# Mutating a minibinder against hydrogenase maturation protease

The target is a bacterial hydrogenase maturation protease.

Target sequence: MIKTLILGIGSPFGDDRAGWLVVEELEQVPTIREMVAKNLLTLEVADRPGINLINWLLGDYQRIILIDMVKTNLKIPGSIYKLQANEIIGFSGMLSSHSLGVSASLALAKELGINIDNVEFWGIEGSLISPESEVSQAILTGVSQVSQKILVDPELHL

Starting binder: MWERLDELFAHFTPAELSAVARPVVKDFRRRHGDPPTDLEAEYAELVPAFQRALREKQRRELRALQ

This is the structural model for those sequences.
């Protein structure tokens, strides 16, 4: 059994890369590499998994950390959010793509009796998605902030 | 199998998804146990339930326009 899964959700297009970038940043950290080598932690990325997220929920992890771009238009780009799974479902006022898909998948998983209590979610407010654009500076700032918050989490290092 | 449900989900809020799924799951598990031994069969019953719910939602929207 792997203790923790960190899953970066996104796509290759602009700010939508945010979840992947957090995973990429964490992969370079020596303490993270040590945990992966000891099978205490798995880092994964997913390209818009939709309902296939349920397959990870069934993976028998003690803790699941989801990271994705959000577009709520309630905070400035680069703002970060920390939510438990039940808060994600109740946060259904989000107006953009990935978070609705995560919310839908978690809502269905709950109805199927699949454990979602071990799920936590980091959101990073994005502004622009374009096939040819670079990741915005706002997203890069949010990526660094989420990465740091995960790294200093005392429960990660148990 | 999940791919069919994913396309249907795009038409519903999380609350609507729960409302459609809950009675189907409850009824299936009353008949087959909780948890059921055949999860594929449970998922298969969800597909027509969501298809019916989508058609009803679309009918309501059409009536509201007329």
């Amino acid at each position: 059994m792997i203790k923790t899964l960190i899953l970066g959700i996104g796509s290759p297009f602009g700010d939508d890369r945010a979840g992947w970038l957090v995973v990429e940043e964490l992969e370079q950290v020596p303490t993270i590499r040590e945990m992966v080598a000891k099978n205490l932690l798995t880092l994964e990325v997913a390209d818009r998994p939709g309902i296939n997220l349920i397959n990870w929920l069934l993976g028998d992890y003690q803790r699941i950390i989801l990271i994705d771009m959000v577009k709520t238009n309630l905070k400035i780009p680069g703002s970060i959010y920390k939510l438990q799974a039940n808060e994600i479902i109740g946060f259904s006022g989000m107006l953009s793509s990935h978070s609705l898909g995560v919310s839908a998948s978690l809502a269905l998983a709950k109805e199927l009796g699949i454990n979602i209590d071990n799920v936590e979610f980091w959101g990073i407010e994005g502004s622009l998605i374009s096939p040819e654009s670079e990741v915005s500076q706002a997203i890069l700032t949010g990526v660094s902030q989420v990465s740091q918050k995960i790294l200093v989490d005392p429960e990660l290092h148990l | 199998m999940w791919e069919r449900l994913d396309e249907l989900f795009a038409h519903f809020t999380p609350a609507e998804l729960s409302a459609v799924a809950r009675p189907v799951v409850k009824d299936f598990r009353r008949r087959h146990g909780d948890p059921p031994t055949d999860l594929e069969a449970e998922y298969a019953e969800l597909v027509p339930a969501f298809q019916r719910a989508l058609r009803e939602k679309q009918r309501r929207e059409l009536r509201a326009l007329q």

Every structure and outcome here comes from a structure prediction model, so real binding may differ.

## Round 1: P to I at position 36

The binder's P36 sits in a loop and makes no lasting contact with the target. With isoleucine there, the model rates the binder less likely to bind, so the starting design remains the baseline. The mutant cannot be placed on the target with confidence. Proline restricts the backbone, and the loop may rely on that stiffness.

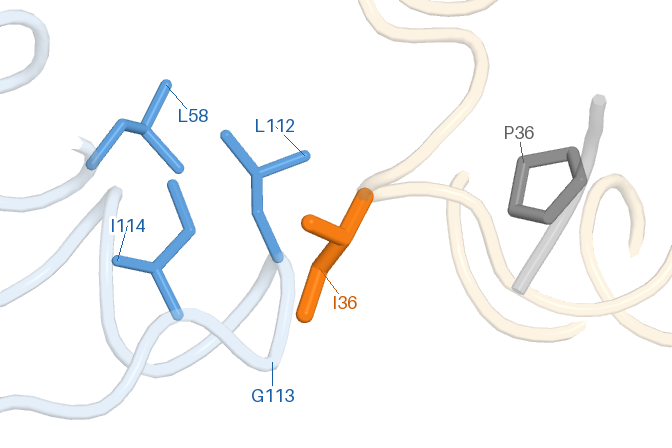
P (gray) to I (orange) at position 36, overlaid on the baseline pose, with target L58, L112, G113 and I114 in blue. Dashes in these pictures mark polar contacts in a single prediction; a bond that most other predictions lack is treated as absent in the text.

## Round 2: A to W at position 21

A21, in the binder's second helix, just grazes the target's L108 and E111. The tryptophan mutant is less likely to bind, by the model, and is dropped. No reliable pose emerges, perhaps because a space that suits a methyl group cannot hold an indole ring.

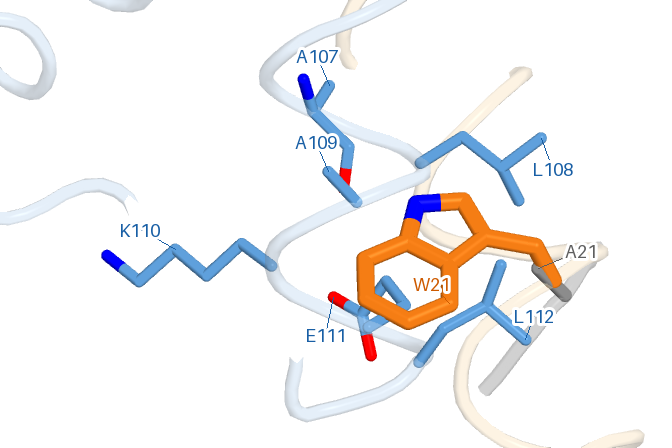
A to W at position 21, overlaid on the baseline pose, with target residues A107 through L112.

## Round 3: D to M at position 6

In the binder's first helix, D6 rests against target G50 and I51 and hydrogen bonds to the I51 backbone. Methionine makes predicted binding far less likely, and aspartate stays. The model finds no convincing placement. Methionine is a poor hydrogen bond acceptor, so the mutation probably removes an anchor.

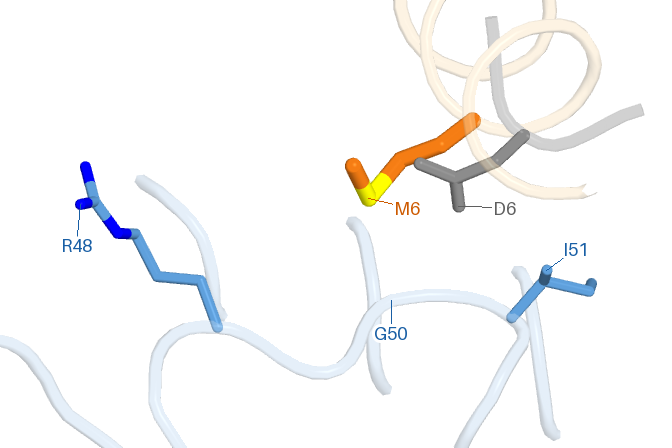
D to M at position 6, with target R48, G50 and I51.

## Round 4: R to Q at position 29

R29 reaches from the binder's second helix to hydrogen bond with the backbone of target L112. The model judges the glutamine version less likely to bind, leaving the baseline as it is. Its pose is uncertain. Glutamine can also donate a hydrogen bond, but may be too short to make this one.

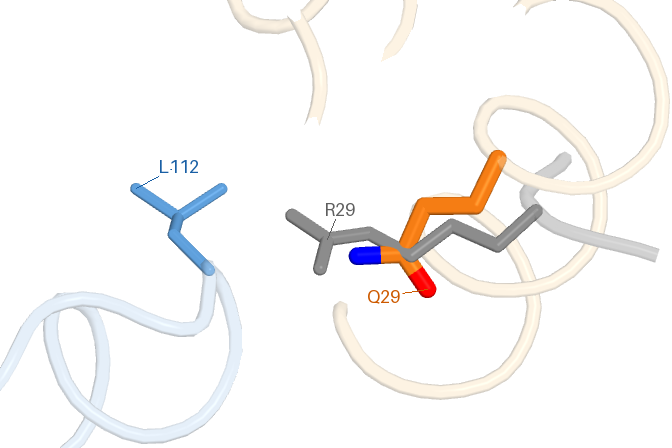
R to Q at position 29, with target L112.

## Round 5: L to Y at position 46

L46, on the binder's third helix, brushes target L108 and L112. Binding is far less likely with tyrosine, according to the model, so leucine stays. There is no trustworthy pose to inspect, but the larger, more polar ring might disturb packing among the binder's helices or against the target.

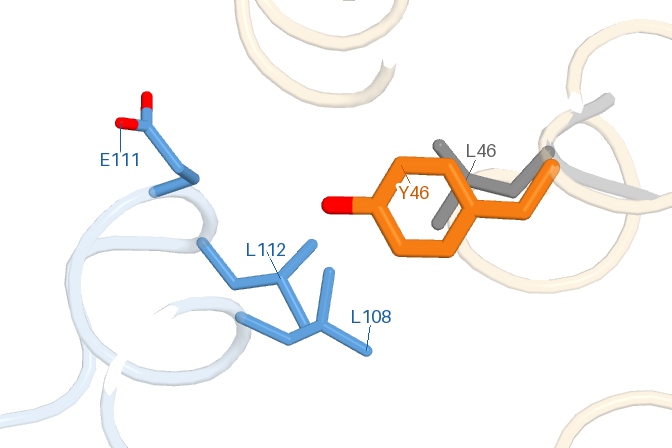
L to Y at position 46, overlaid on the baseline pose, with target L108, E111 and L112.

## Round 6: A to H at position 21

Histidine replaces the binder's A21, which lies in light contact with target L108 and E111. The model finds this mutant far less likely to bind, and it is set aside. As with tryptophan, the complex has no dependable arrangement. Both results suggest there is too little room for a ring, though size alone does not explain why histidine fares worse.

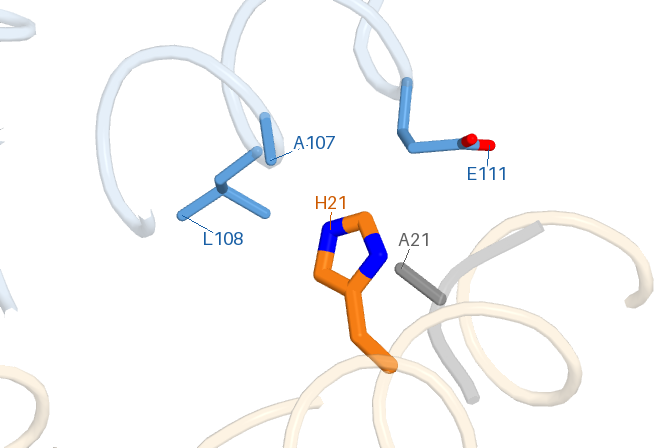
A to H at position 21, with target A107, L108 and E111.

## Round 7: L to I at position 17

L17, in the binder's second helix, leans on target A104. Isoleucine makes the design far more likely to bind, by the model, and this becomes the baseline.

I17 keeps the contact with A104 and adds target L108, while the binder's F9 now reaches A104 too. Leucine and isoleucine are the same size, but isoleucine branches closer to the backbone. That shape seems to fit better into the nonpolar patch formed by A104 and L108, a turn apart on a target helix.

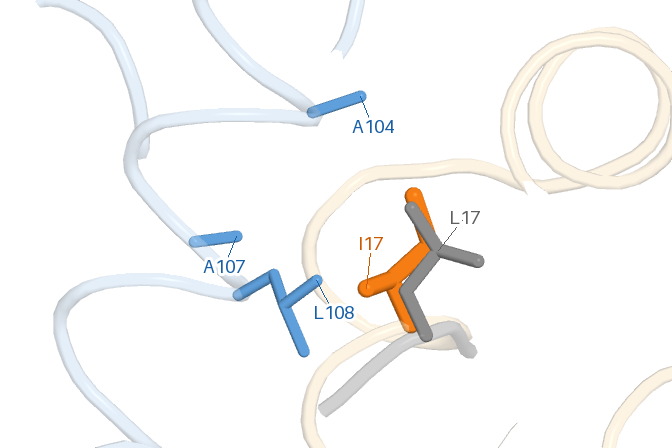
L to I at position 17, with target A104, A107 and L108.

## Round 8: D to S at position 6

Serine takes the place of the binder's D6, which touches target G50 and I51 and hydrogen bonds to the latter's backbone. Predicted binding becomes less likely, so D6 stays.

S6 still touches I51, but without the hydrogen bond or the G50 contact. Elsewhere, binder W2 gains a hydrogen bond to target N55, while binder F9 leaves target A104 and binder S18 loses its hydrogen bond to target E111. Serine is probably too short to serve as the same anchor.

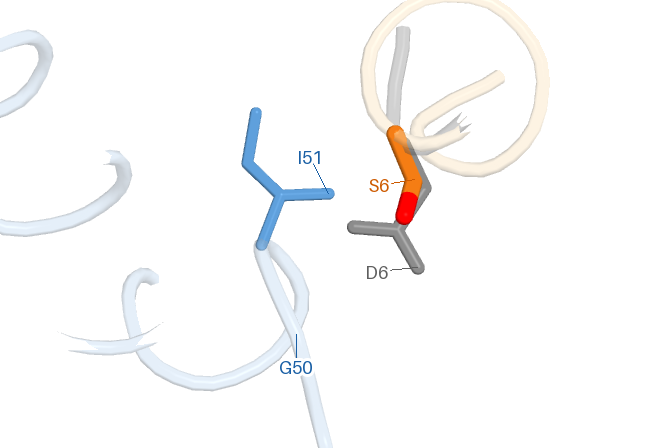
D to S at position 6, with target G50 and I51.

## Round 9: L to Q at position 39

L39, in the binder's third helix, packs against target L58. The model considers the glutamine mutant less likely to bind, and the baseline holds.

Q39 only skims L58, and contacts shift across the interface: binder P14 gains target L100 and A104, for instance, while binder S18 loses its hydrogen bond to target E111. A polar amide is presumably a poorer partner for L58, letting the binder settle differently.

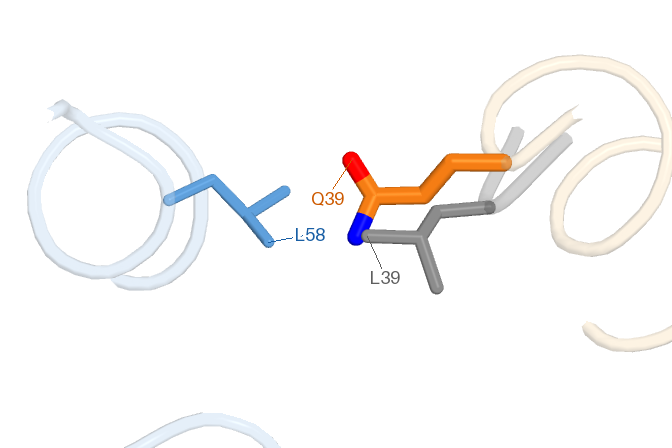
L to Q at position 39, with the baseline binder overlaid on the new pose beside target L58.

## Round 10: S to K at position 18

S18, in the binder's second helix, sits against target E111 and hydrogen bonds to it. With lysine, the design is far less likely to bind in the model's view, so serine stays.

K18 touches E111, but makes no hydrogen bond or salt bridge despite the opposite charges. Binder F9 and E42 also lose touch with target A104 and L112, respectively. The long side chain may be wedging the surfaces apart.

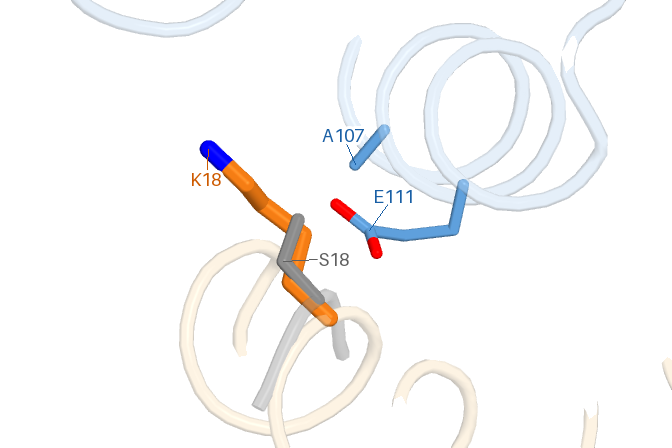
S to K at position 18, with target A107 and E111.

## Round 11: F to V at position 9

F9, on the binder's first helix, contacts target I51, A104 and L108. The valine mutant is about as likely to bind, by the model, and the baseline is unchanged.

V9 reaches only I51. Binder W2 gains a hydrogen bond to target N55, and binder R29 stops packing against target L112. The ring's wider reach apparently adds little overall.

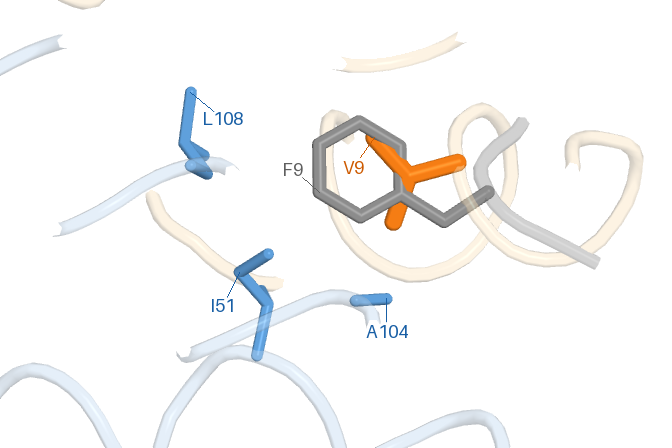
F to V at position 9, with target I51, A104 and L108.

## Round 12: F to L at position 9

Leucine replaces the same binder residue, F9, whose ring spans target I51, A104 and L108. The model rates this design more likely to bind, and L9 joins I17 in the baseline.

Like valine, L9 touches only I51, so the contacts do not explain the gain. Leucine may fit more easily than the ring while supporting the helix better than valine does.

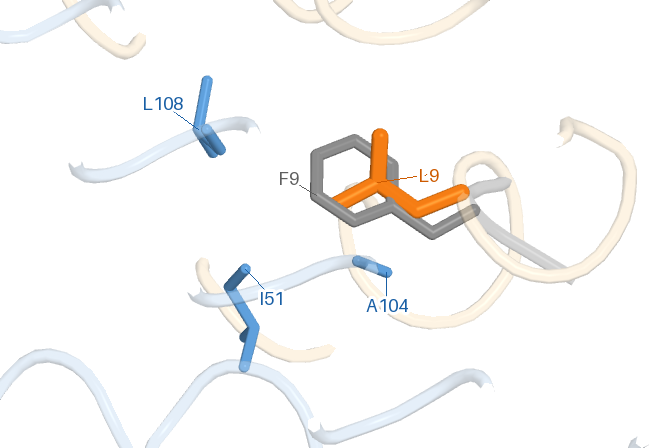
F to L at position 9, with target I51, A104 and L108.

## Round 13: D to P at position 6

This mutation puts proline in place of the binder's D6, which lies against target G50 and I51 and bonds to the I51 backbone. Binding is predicted to be far less likely, and aspartate is retained.

P6 touches the same residues, but the hydrogen bond is gone. Proline may also distort the first helix. Taken with methionine and serine, this points to the backbone bond as aspartate's main contribution.

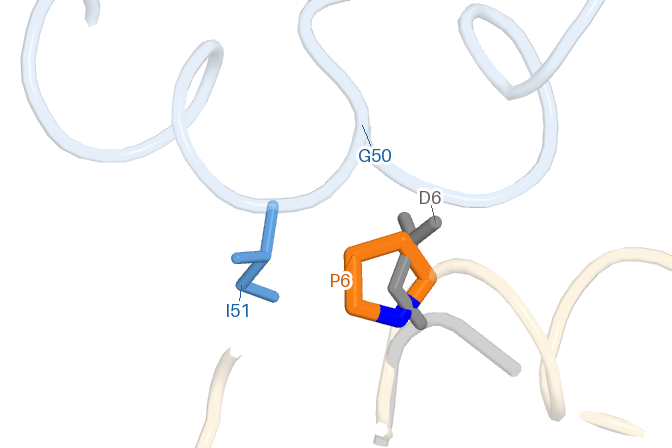
D to P at position 6, with target G50 and I51.

## Round 14: P to I at position 36

The binder's loop residue P36, still without a steady target contact, becomes isoleucine in a baseline that now carries L9 and I17. The result is less likely to bind, by the model, and is not kept.

This time there is a pose to examine: I36 grazes target L112, G113 and I114, and binder D6 loses contact with target G50. Such light touches probably cannot make up for the loop's lost rigidity.

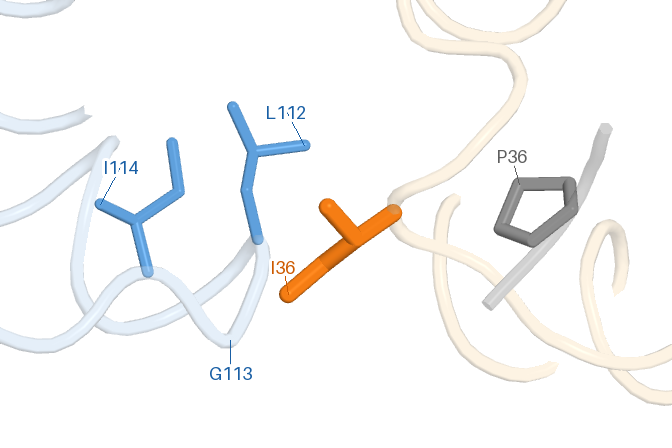
P to I at position 36, with the baseline binder overlaid on the new pose near target L112, G113 and I114.

## Round 15: P to M at position 14

P14, at the start of the binder's second helix, meets target S92 and S103. Methionine leaves the design far less likely to bind, the model predicts, so proline stays.

M14 keeps those contacts and adds target I89, A104 and A107, so lost contact does not account for the drop. Proline suits the first turn of a helix, and its compact, rigid shape may matter more than extra reach.

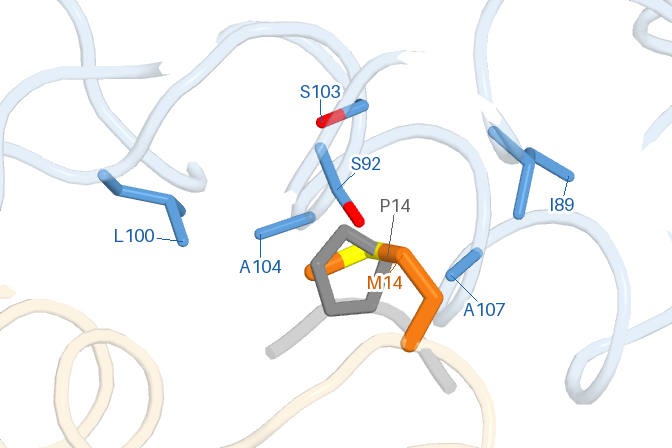
P to M at position 14, with target I89, S92, L100, S103, A104 and A107.

## Round 16: W to L at position 2

W2, early in the binder's first helix, lies against target I51 and I54. By the model, the leucine version is more likely to bind, and it becomes the baseline.

L2 keeps only the I51 contact, which by itself does not explain the improvement. One possibility is that a smaller, helix-friendly side chain settles beside I51 with less strain.

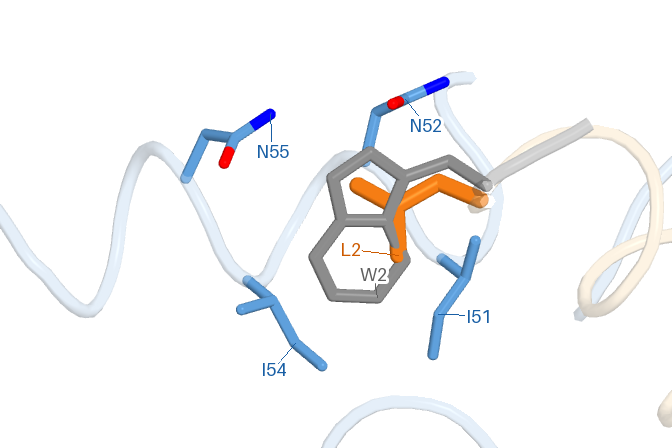
W to L at position 2, with target I51, N52, I54 and N55.

## Round 17: L to D at position 9

The binder's L9 rests on target I51. Aspartate makes predicted binding far less likely, and leucine stays. The model can no longer dock the binder confidently. Phenylalanine, valine and leucine are all nonpolar, so the likely problem is the cost of burying a charge against a hydrophobic surface.

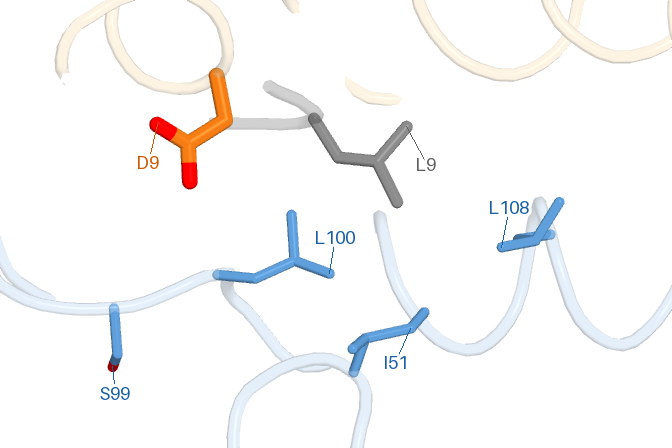
L to D at position 9, overlaid on the baseline pose, with target I51, S99, L100 and L108.

## Round 18: Y to L at position 43

Y43, in the binder's third helix, makes glancing contact with target I54 and L112. The model sees binding as about equally likely with leucine, so the baseline keeps tyrosine. L43 grazes only L112, while binder L46 now packs against target L108. These small changes may offset each other.

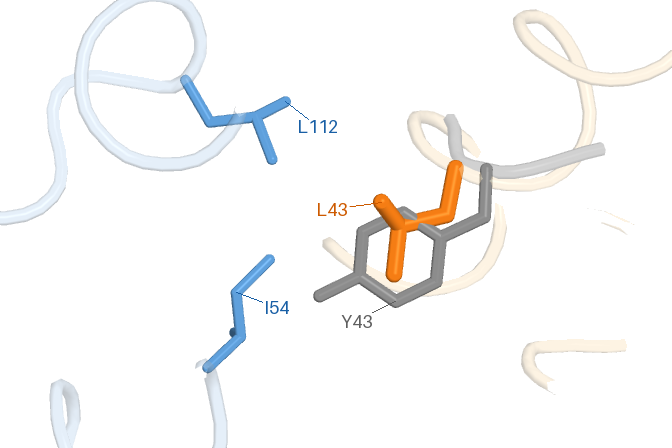
Y to L at position 43, with target I54 and L112.

## Round 19: S to L at position 18

Leucine replaces the binder's S18, a hydrogen bond partner of target E111. The mutant is far less likely to bind, according to the model, and is dropped.

L18 contacts target A107 instead of E111. Binder A21 also loses E111, although binder P14 gains target A104. As with lysine, a larger side chain gives up the hydrogen bond, suggesting that this spot needs something small and polar.

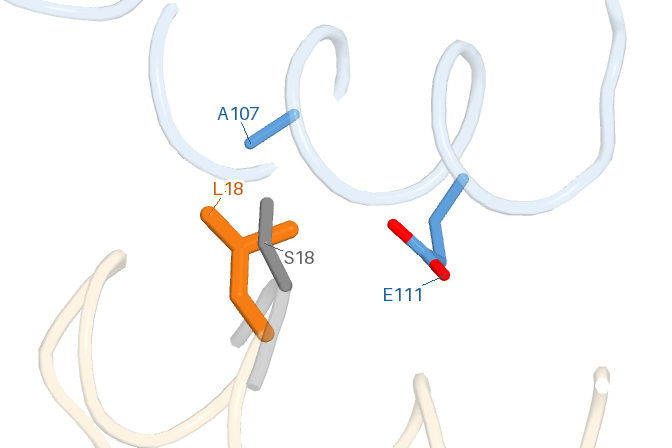
S to L at position 18, with target A107 and E111.

## The final design

The best design is the baseline from round 16, which carries W to L at position 2, F to L at position 9 and L to I at position 17. By the model, it is far more likely to bind than the start, and its interface is predicted with confidence.

Final binder: MLERLDELLAHFTPAEISAVARPVVKDFRRRHGDPPTDLEAEYAELVPAFQRALREKQRRELRALQ

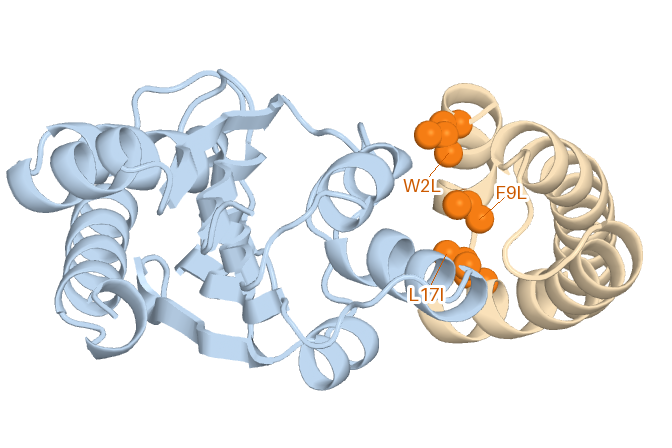
The final complex, with the target in pale blue, the binder in pale orange and the changed side chains L2, L9 and I17 as orange spheres.

## What this target wants from a binder

The predictions favor medium-sized aliphatic side chains on the target's nonpolar patches: leucines at binder positions 2 and 9 against target I51 and, above all, isoleucine at position 17 against target A104 and L108.

They also favor precisely placed polar groups. Binder D6 and R29 hydrogen bond to the target backbone at I51 and L112, respectively, and binder S18 bonds to target E111. Every replacement tried at these positions makes predicted binding less likely. Binder R22 forms a salt bridge with target E111 and binder E42 touches target L112, though neither is varied here.

On the binder, the predictions argue against rings at positions 21 and 46, a negative charge at 9, a long side chain at 18, a polar amide at 39, and replacing the prolines at 14 and 36. Touching more of the target is no sure guide to predicted binding, and side chain shape and intact hydrogen bonds appear to matter more.